User: The target is the salicylate biosynthesis protein PchB from Nitrosocosmicus, possibly just one domain of it, and the binder is a nanobody.

Target sequence: MDVVDCSSLGEIRKNIDSIDMEIVSLLVKRGKYVQQAAKFKSDYSNIEDKKRVDDIIDKVTNYSRELNFDPTVIGKIYSFLIEVYIQFEKKKFLNP

Starting nanobody: QVQLQESGGGLVQAGGSLRLSCAASGSISSDAFVGWYRQAPGKQREFVAISYQENSNAAGSVKGRFTISRDNAKNTVYLQMNSLEPEDTAVYYCNVEGVGYNYWGQGTQVTVSA

Computed backbone of the complex, before any changes:
């Protein structure tokens, strides 16, 4: 991970601002794939897939661990992220 | 924290109709999913019908017979159940769901006799 040592709060915030734009771009891309997934669901009750959710959480928390970052932080973020995207997918299922 | 109370269940002959009501203790968000689920003896709870804003969907087994609707003035959700069959016998639950919340009612028994 290329994280530079900053010498001021201003420098830190500039780096975070840049990273936030990359994060938003990836979240938008993820959302567009989630929207496509709704078309392949035959029944409202099939939109939420608990096995898939558990697999995602395991993957992202394991990856955070490999990167020497607290996996509970990543787990909390991804738990909420998945909840939001499931609701988004349900909306797209009902209103394509 | 919204409380949900179902009513309108009971005993009905096959081919008959019932209208279930679900009264909410407060306003239901326009961004909430409002639905009905049911659980028959010895089975898992299963999806019946869902509504989100002006759109709705129903399980294949009840499509064309059951219709979900709402009365915004009364904070009440309805399930109109027509052409009832013995296989529709179950406890019916009202559900209101959104990001960060998932509310369930206590259920109302529907029994359909041959």
């Amino acid at each position: 991970m290329d994280v530079v040592d900053c010498s001021s709060l201003g420098e830190i915030r500039k780096n975070i601002d840049s990273i936030d734009m990359e994060i938003v771009s990836l979240l938008v891309k993820r959302g567009k794939y989630v929207q496509q997934a709704a078309k392949f669901k035959s029944d409202y009750s099939n939109i939420e897939d608990k096995k898939r959710v558990d697999d995602i959480i395991d993957k992202v928390t394991n990856y955070s661990r490999e990167l020497n970052f607290d996996p509970t932080v990543i787990g909390k973020i991804y738990s909420f992220l998945i909840e939001v995207y499931i609701q988004f997918e349900k909306k797209k299922f009902l209103n394509p | 924290q919204v409380q949900l109370q179902e009513s309108g269940g009971g005993l009905v002959q096959a081919g008959g109709s019932l209208r279930l009501s679900c009264a909410a203790s407060g306003s239901i968000s326009s961004d909430a999913f409002v639905g009905w689920y049911r659980q028959a003896p010895g089975k898992q709870r299963e999806f019946v019908a869902i509504s989100y804003q002006e759109n709705s969907n129903a399980a294949g087994s009840v499509k064309g017979r059951f219709t979900i609707s709402r009365d915004n003035a009364k904070n009440t959700v309805y399930l109109q159940m027509n052409s009832l069959e013995p296989e529709d016998t179950a406890v019916y639950y009202c559900n209101v769901e959104g990001v960060g919340y998932n509310y369930w009612g206590q259920g109302t028994q529907v029994t359909v006799s041959a």

What is the site like?

Advisor: It is mostly helical. The target offers Y44 and S45, then a stretch from F80 to L94 that mixes hydrophobic and polar side chains, with D43 and N95 in loops. Numbering runs sequentially along each chain, without an antibody scheme. All structures and binding changes here are computed, not measured. Each candidate is compared with the parent sequence, meaning the best design so far.

User: The binder's Y101, in CDR3, only grazes the target's E83. Would Y101D hurt how it sticks?

Advisor: Yes, it's predicted to hurt. D101 also just grazes E83, while the binder's V99 gains contact with that residue. Placing one acid near another may be the cost.

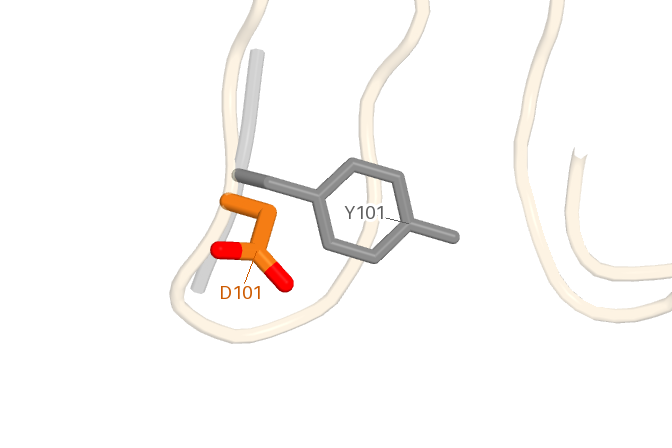
Y101D, with no target residue near enough to draw; close-ups show old side chains in gray, new ones in orange and target residues in blue. Here and below, any dashes link polar atoms that lie close in one sampled model; only those that persist from model to model count as bonds in the text.

User: I50, in CDR2, rests against the target's Y44 and L94. Does I50W weaken the interaction?

Advisor: Yes, the predicted interaction weakens greatly. No reliable binding arrangement emerges, so new contacts can't be read. Tryptophan is probably too bulky for this space.

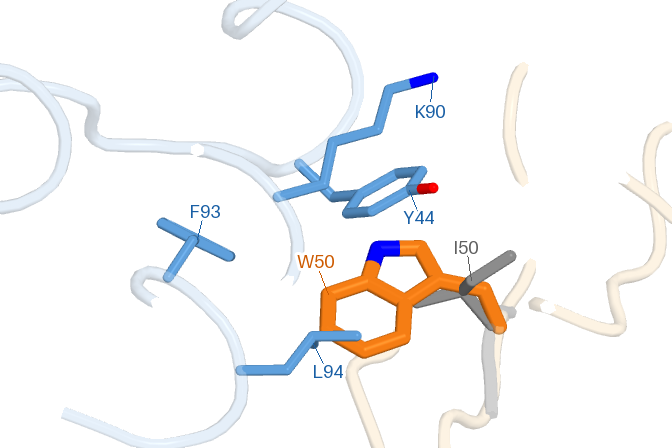
I50W laid onto the earlier design's pose, with target Y44, K90, F93 and L94.

User: N57, also in CDR2, brushes the target's Y44, F93 and L94. Is the interaction likely to be reinforced by N57K?

Advisor: No, it is likely left as is, and the parent sequence stays. K57 lies against F93 and L94, but the binder's framework F47 loses the target's S45. The gain and loss may cancel.

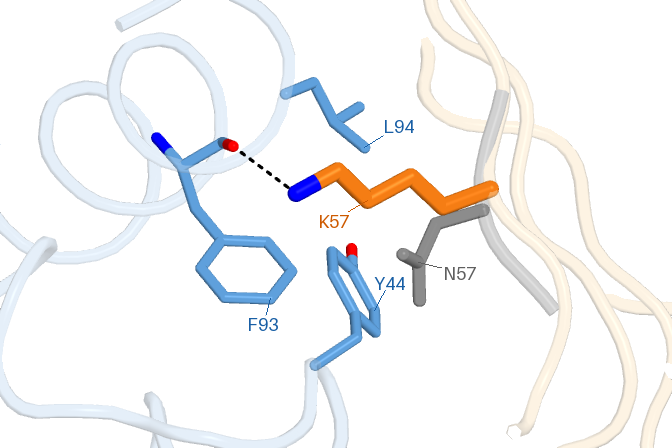
N57K beside target Y44, F93 and L94.

User: G100, in CDR3, hydrogen-bonds through its backbone to the target's E83. Classify G100H as affinity-enhancing, affinity-reducing or neutral.

Advisor: Affinity-reducing, by prediction. H100 touches the target's F80 but the backbone bond is gone, and the binder's V99 shifts from V84 to E83. Glycine may allow a loop shape that residues with side chains adopt less easily.

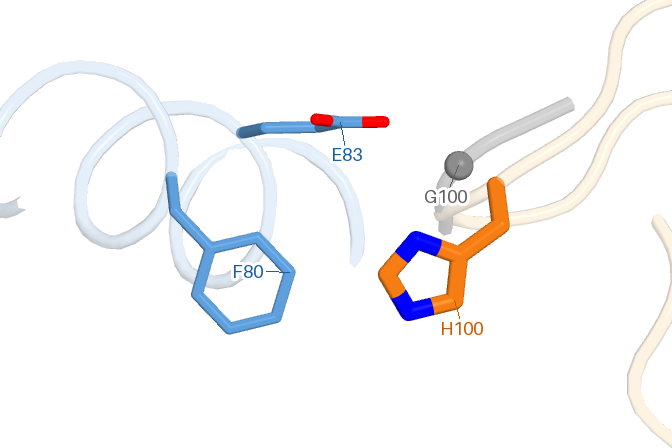
G100H with target F80 and E83.

User: E97, in CDR3, hydrogen-bonds to the target's Q87 and forms a salt bridge with K90, but sits near the like-charged E48. Does E97I compromise binding relative to the parent sequence?

Advisor: Yes, it severely compromises predicted binding, and the complex has no dependable pose. Isoleucine can make neither polar interaction, which likely outweighs any relief from repulsion.

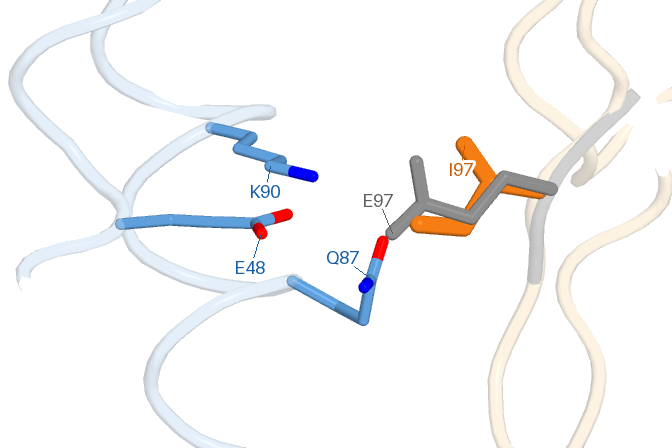
E97I with target E48, Q87 and K90.

User: Back to G100 and its backbone bond to the target's E83. If we swap in G100K, does the binder hold on any differently?

Advisor: Yes, it is expected to lose some hold. Lysine could in principle pair with E83, yet it lies against F80 and the backbone bond disappears. Two different side chains giving the same result suggests that the loop needs glycine's flexibility.

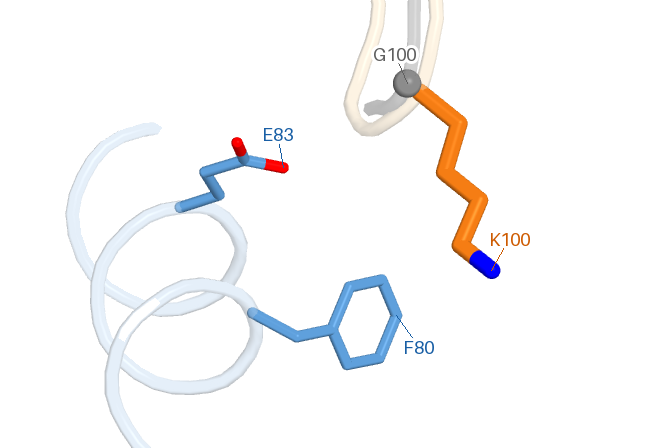
G100K with target F80 and E83.

User: Y52, in CDR2, leans on the target's K91. Would Y52W hurt how the binder sticks?

Advisor: No, it should help, according to the prediction, and this candidate becomes the parent sequence. W52 keeps the K91 contact, the binder's N55 reaches the target's N95, and its F33 leaves Y44. The broader ring plausibly covers more of lysine's hydrocarbon stem.

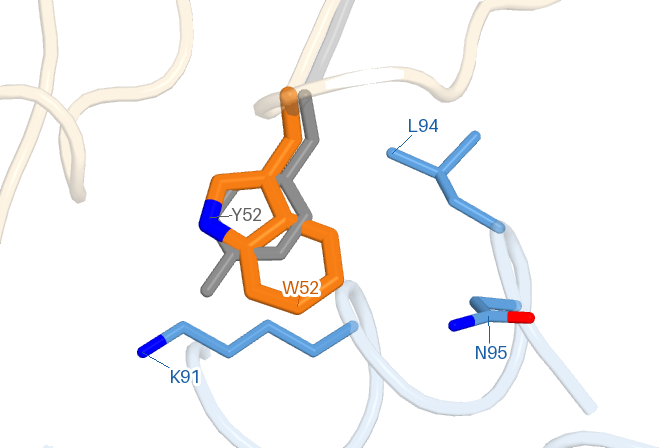
Y52W with target K91, L94 and N95.

User: V99, in CDR3, nestles among the target's F80, E83, V84 and Q87. Does V99F weaken the interaction?

Advisor: Yes, the modelled interaction weakens. F99 keeps the first three contacts but loses Q87. A large ring probably fits this patch of helix less snugly than compact valine.

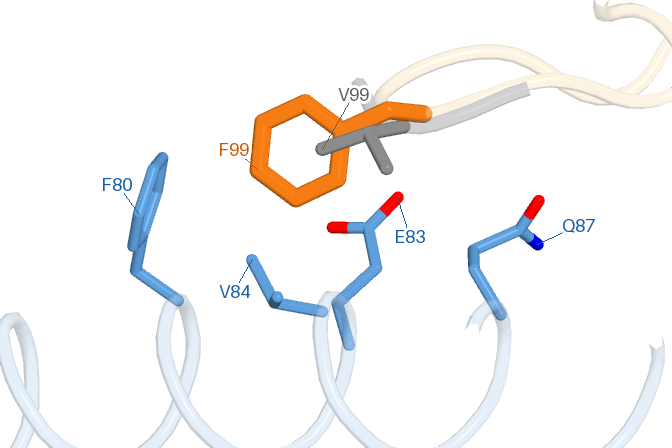
V99F with target F80, E83, V84 and Q87.

User: E97 still engages the target's Q87 and K90, with E48 nearby. Is the interaction likely to be reinforced by E97D?

Advisor: No, it is likely undermined. D97 keeps both bonds and is no longer close to E48, so its own contacts don't explain the drop. Elsewhere, the binder's F33 regains Y44 and V99 loses V84, hinting that the shorter acid shifts the fit.

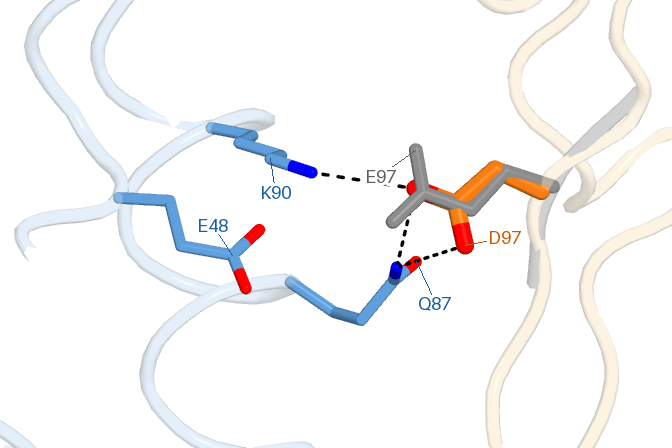
E97D with target E48, Q87 and K90.

User: F33, in CDR1, touches the target's Q87, K90, K91 and L94. How would you classify F33L for affinity?

Advisor: It is predicted to be affinity-enhancing, and joins Y52W in the parent sequence. L33 packs only against K90, but the binder's D31 adds a backbone hydrogen bond to K91, alongside its existing salt bridge. The smaller side chain may let CDR1 settle closer.

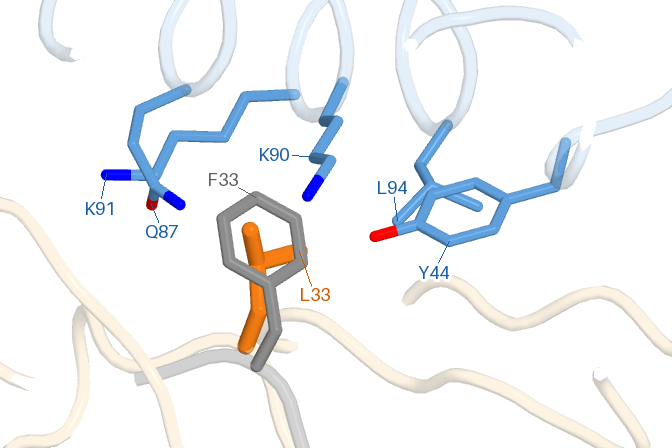
F33L with target Y44, Q87, K90, K91 and L94.

User: S30, in CDR1, has no lasting contact with the target. Does S30T compromise binding?

Advisor: No, it matches the parent sequence in predicted binding and isn't carried forward. T30 makes no lasting contact either, so its extra methyl group probably has nothing to act on.

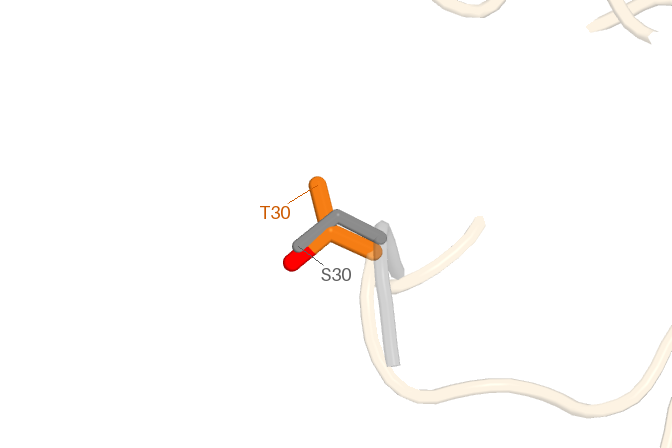
S30T, with no target residue near enough to draw.

User: In the current parent sequence, W52 covers the target's K91, L94 and N95. With W52Q, does the binder hold on any differently?

Advisor: Yes, it loses much of its predicted hold. Q52 touches only K91. The binder's D31 loses both bonds to K91 and N55 loses L94, while F47, I50 and N57 pick up the target's F93. Without a broad ring here, the binder appears to shift into a poorer arrangement.

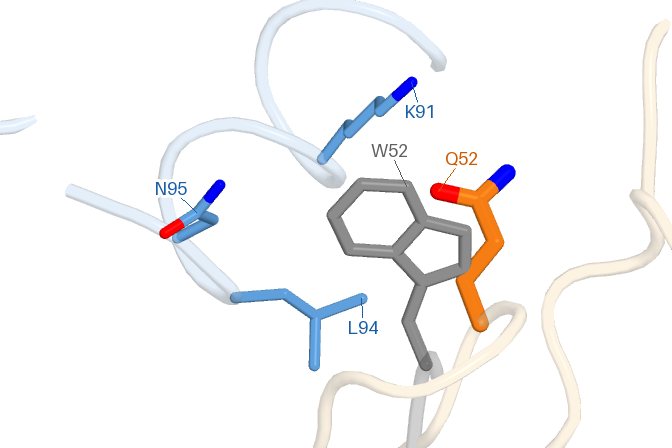
W52Q with target K91, L94 and N95.

User: V99 now contacts the target's F80, V84 and Q87. Would V99A hurt how the binder sticks?

Advisor: Yes, it's predicted to hurt badly. A99 gives up that packing. It and the binder's G98 form backbone hydrogen bonds to Q87, and L33 gains Q87 and K91, but E97 loses its bond to Q87. Alanine seems too small where phenylalanine seems too large.

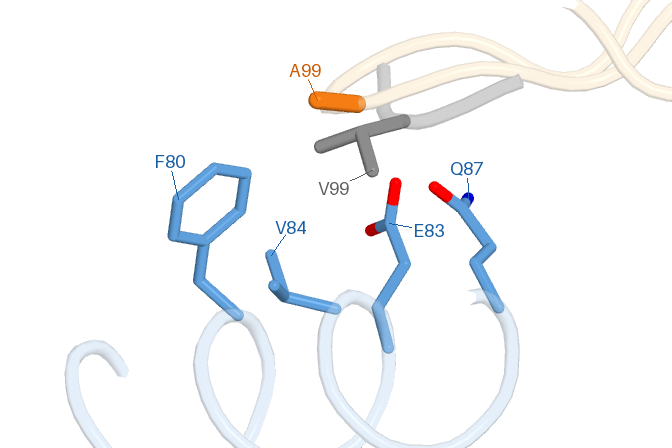
V99A with target F80, E83, V84 and Q87.

User: I50 still sits against the target's Y44 and L94. Does I50Q weaken the interaction?

Advisor: Yes, the computed interaction weakens sharply. Q50 touches Y44 and even hydrogen-bonds to it, but loses L94. A polar amide is probably a poor substitute for a hydrophobic group spanning both residues.

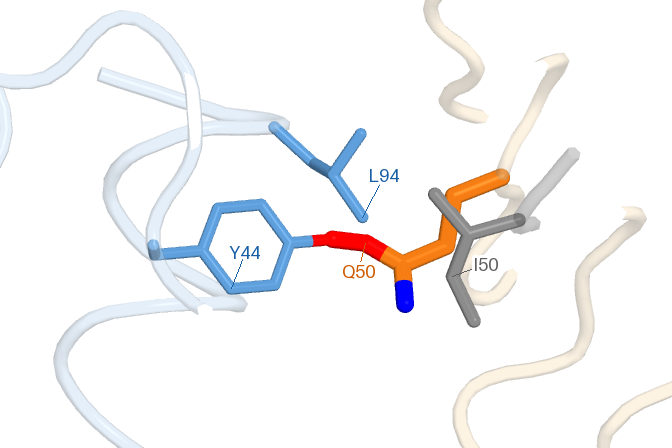
I50Q with target Y44 and L94.

User: E97 retains its hydrogen bond to the target's Q87 and its salt bridge with K90. Is the interaction likely to be reinforced by E97A?

Advisor: No, it is likely undermined, and heavily. A97 merely skims Q87, and both bonds are gone. Taken with isoleucine and aspartate, this suggests that the acidic group matters most and its reach also counts.

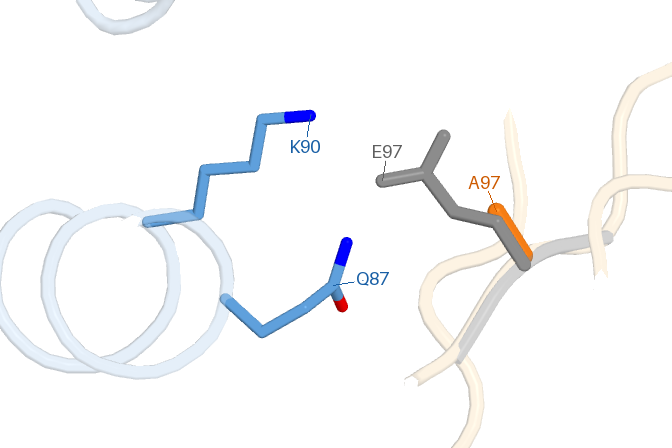
E97A with target Q87 and K90.

User: L33 rests on the target's K90. Classify L33Y by its effect on affinity.

Advisor: Strongly affinity-reducing in the prediction, with no trustworthy pose from which to read contacts. Tyrosine may crowd a position where phenylalanine already does less well than leucine.

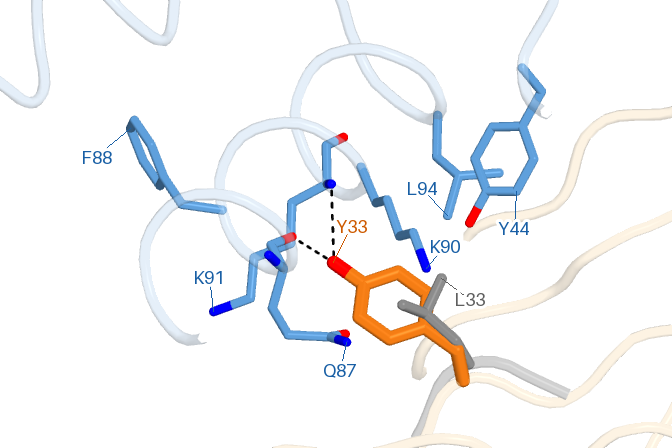
L33Y with target Y44, Q87, F88, K90, K91 and L94.

User: Which design comes out best overall?

Advisor: The one carrying F33L+Y52W. It is predicted to bind far better than the starting nanobody, with a confidently modelled interface.

Final sequence: QVQLQESGGGLVQAGGSLRLSCAASGSISSDALVGWYRQAPGKQREFVAISWQENSNAAGSVKGRFTISRDNAKNTVYLQMNSLEPEDTAVYYCNVEGVGYNYWGQGTQVTVSA

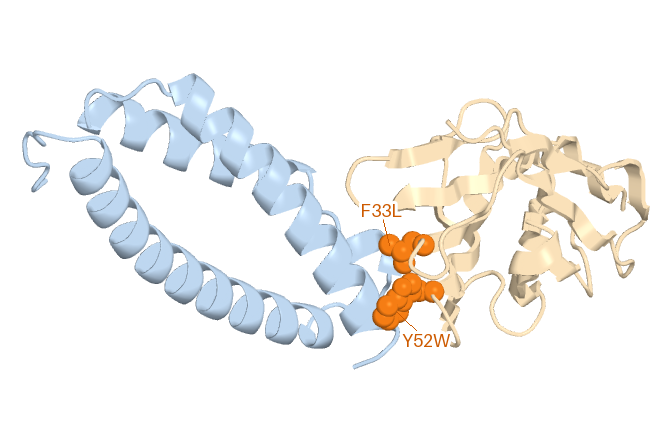
The whole final complex, with the target in pale blue, the binder in pale orange and the side chains that differ from the start as orange spheres.

User: What does this target want from a binder?

Advisor: The predictions favor closely fitted hydrophobic side chains around a few polar anchors. On the binder, that means a broad aromatic at 52, tryptophan being the best tried, over the target's K91, L94 and N95. It also means medium-sized aliphatic residues: L33 against K90, I50 across Y44 and L94, and V99 on F80, V84 and Q87.

The favored anchors are the binder's E97, bonding to Q87 and K90, and G100, whose backbone bonds to E83. The binder's D31 pairs with K91, F47 rests on Y44 and S45, and N55 on L94 and N95, though none of these three is tested by replacement. Positions 30 and 57 tolerate the one change tried at each.

The predictions argue against aromatic rings at 33, 50 or 99, glutamine at 50 or 52, alanine at 99, a shortened or missing acid at 97, large side chains at 100 and aspartate at 101. Extra contacts or hydrogen bonds are not expected to help if they cost the existing fit.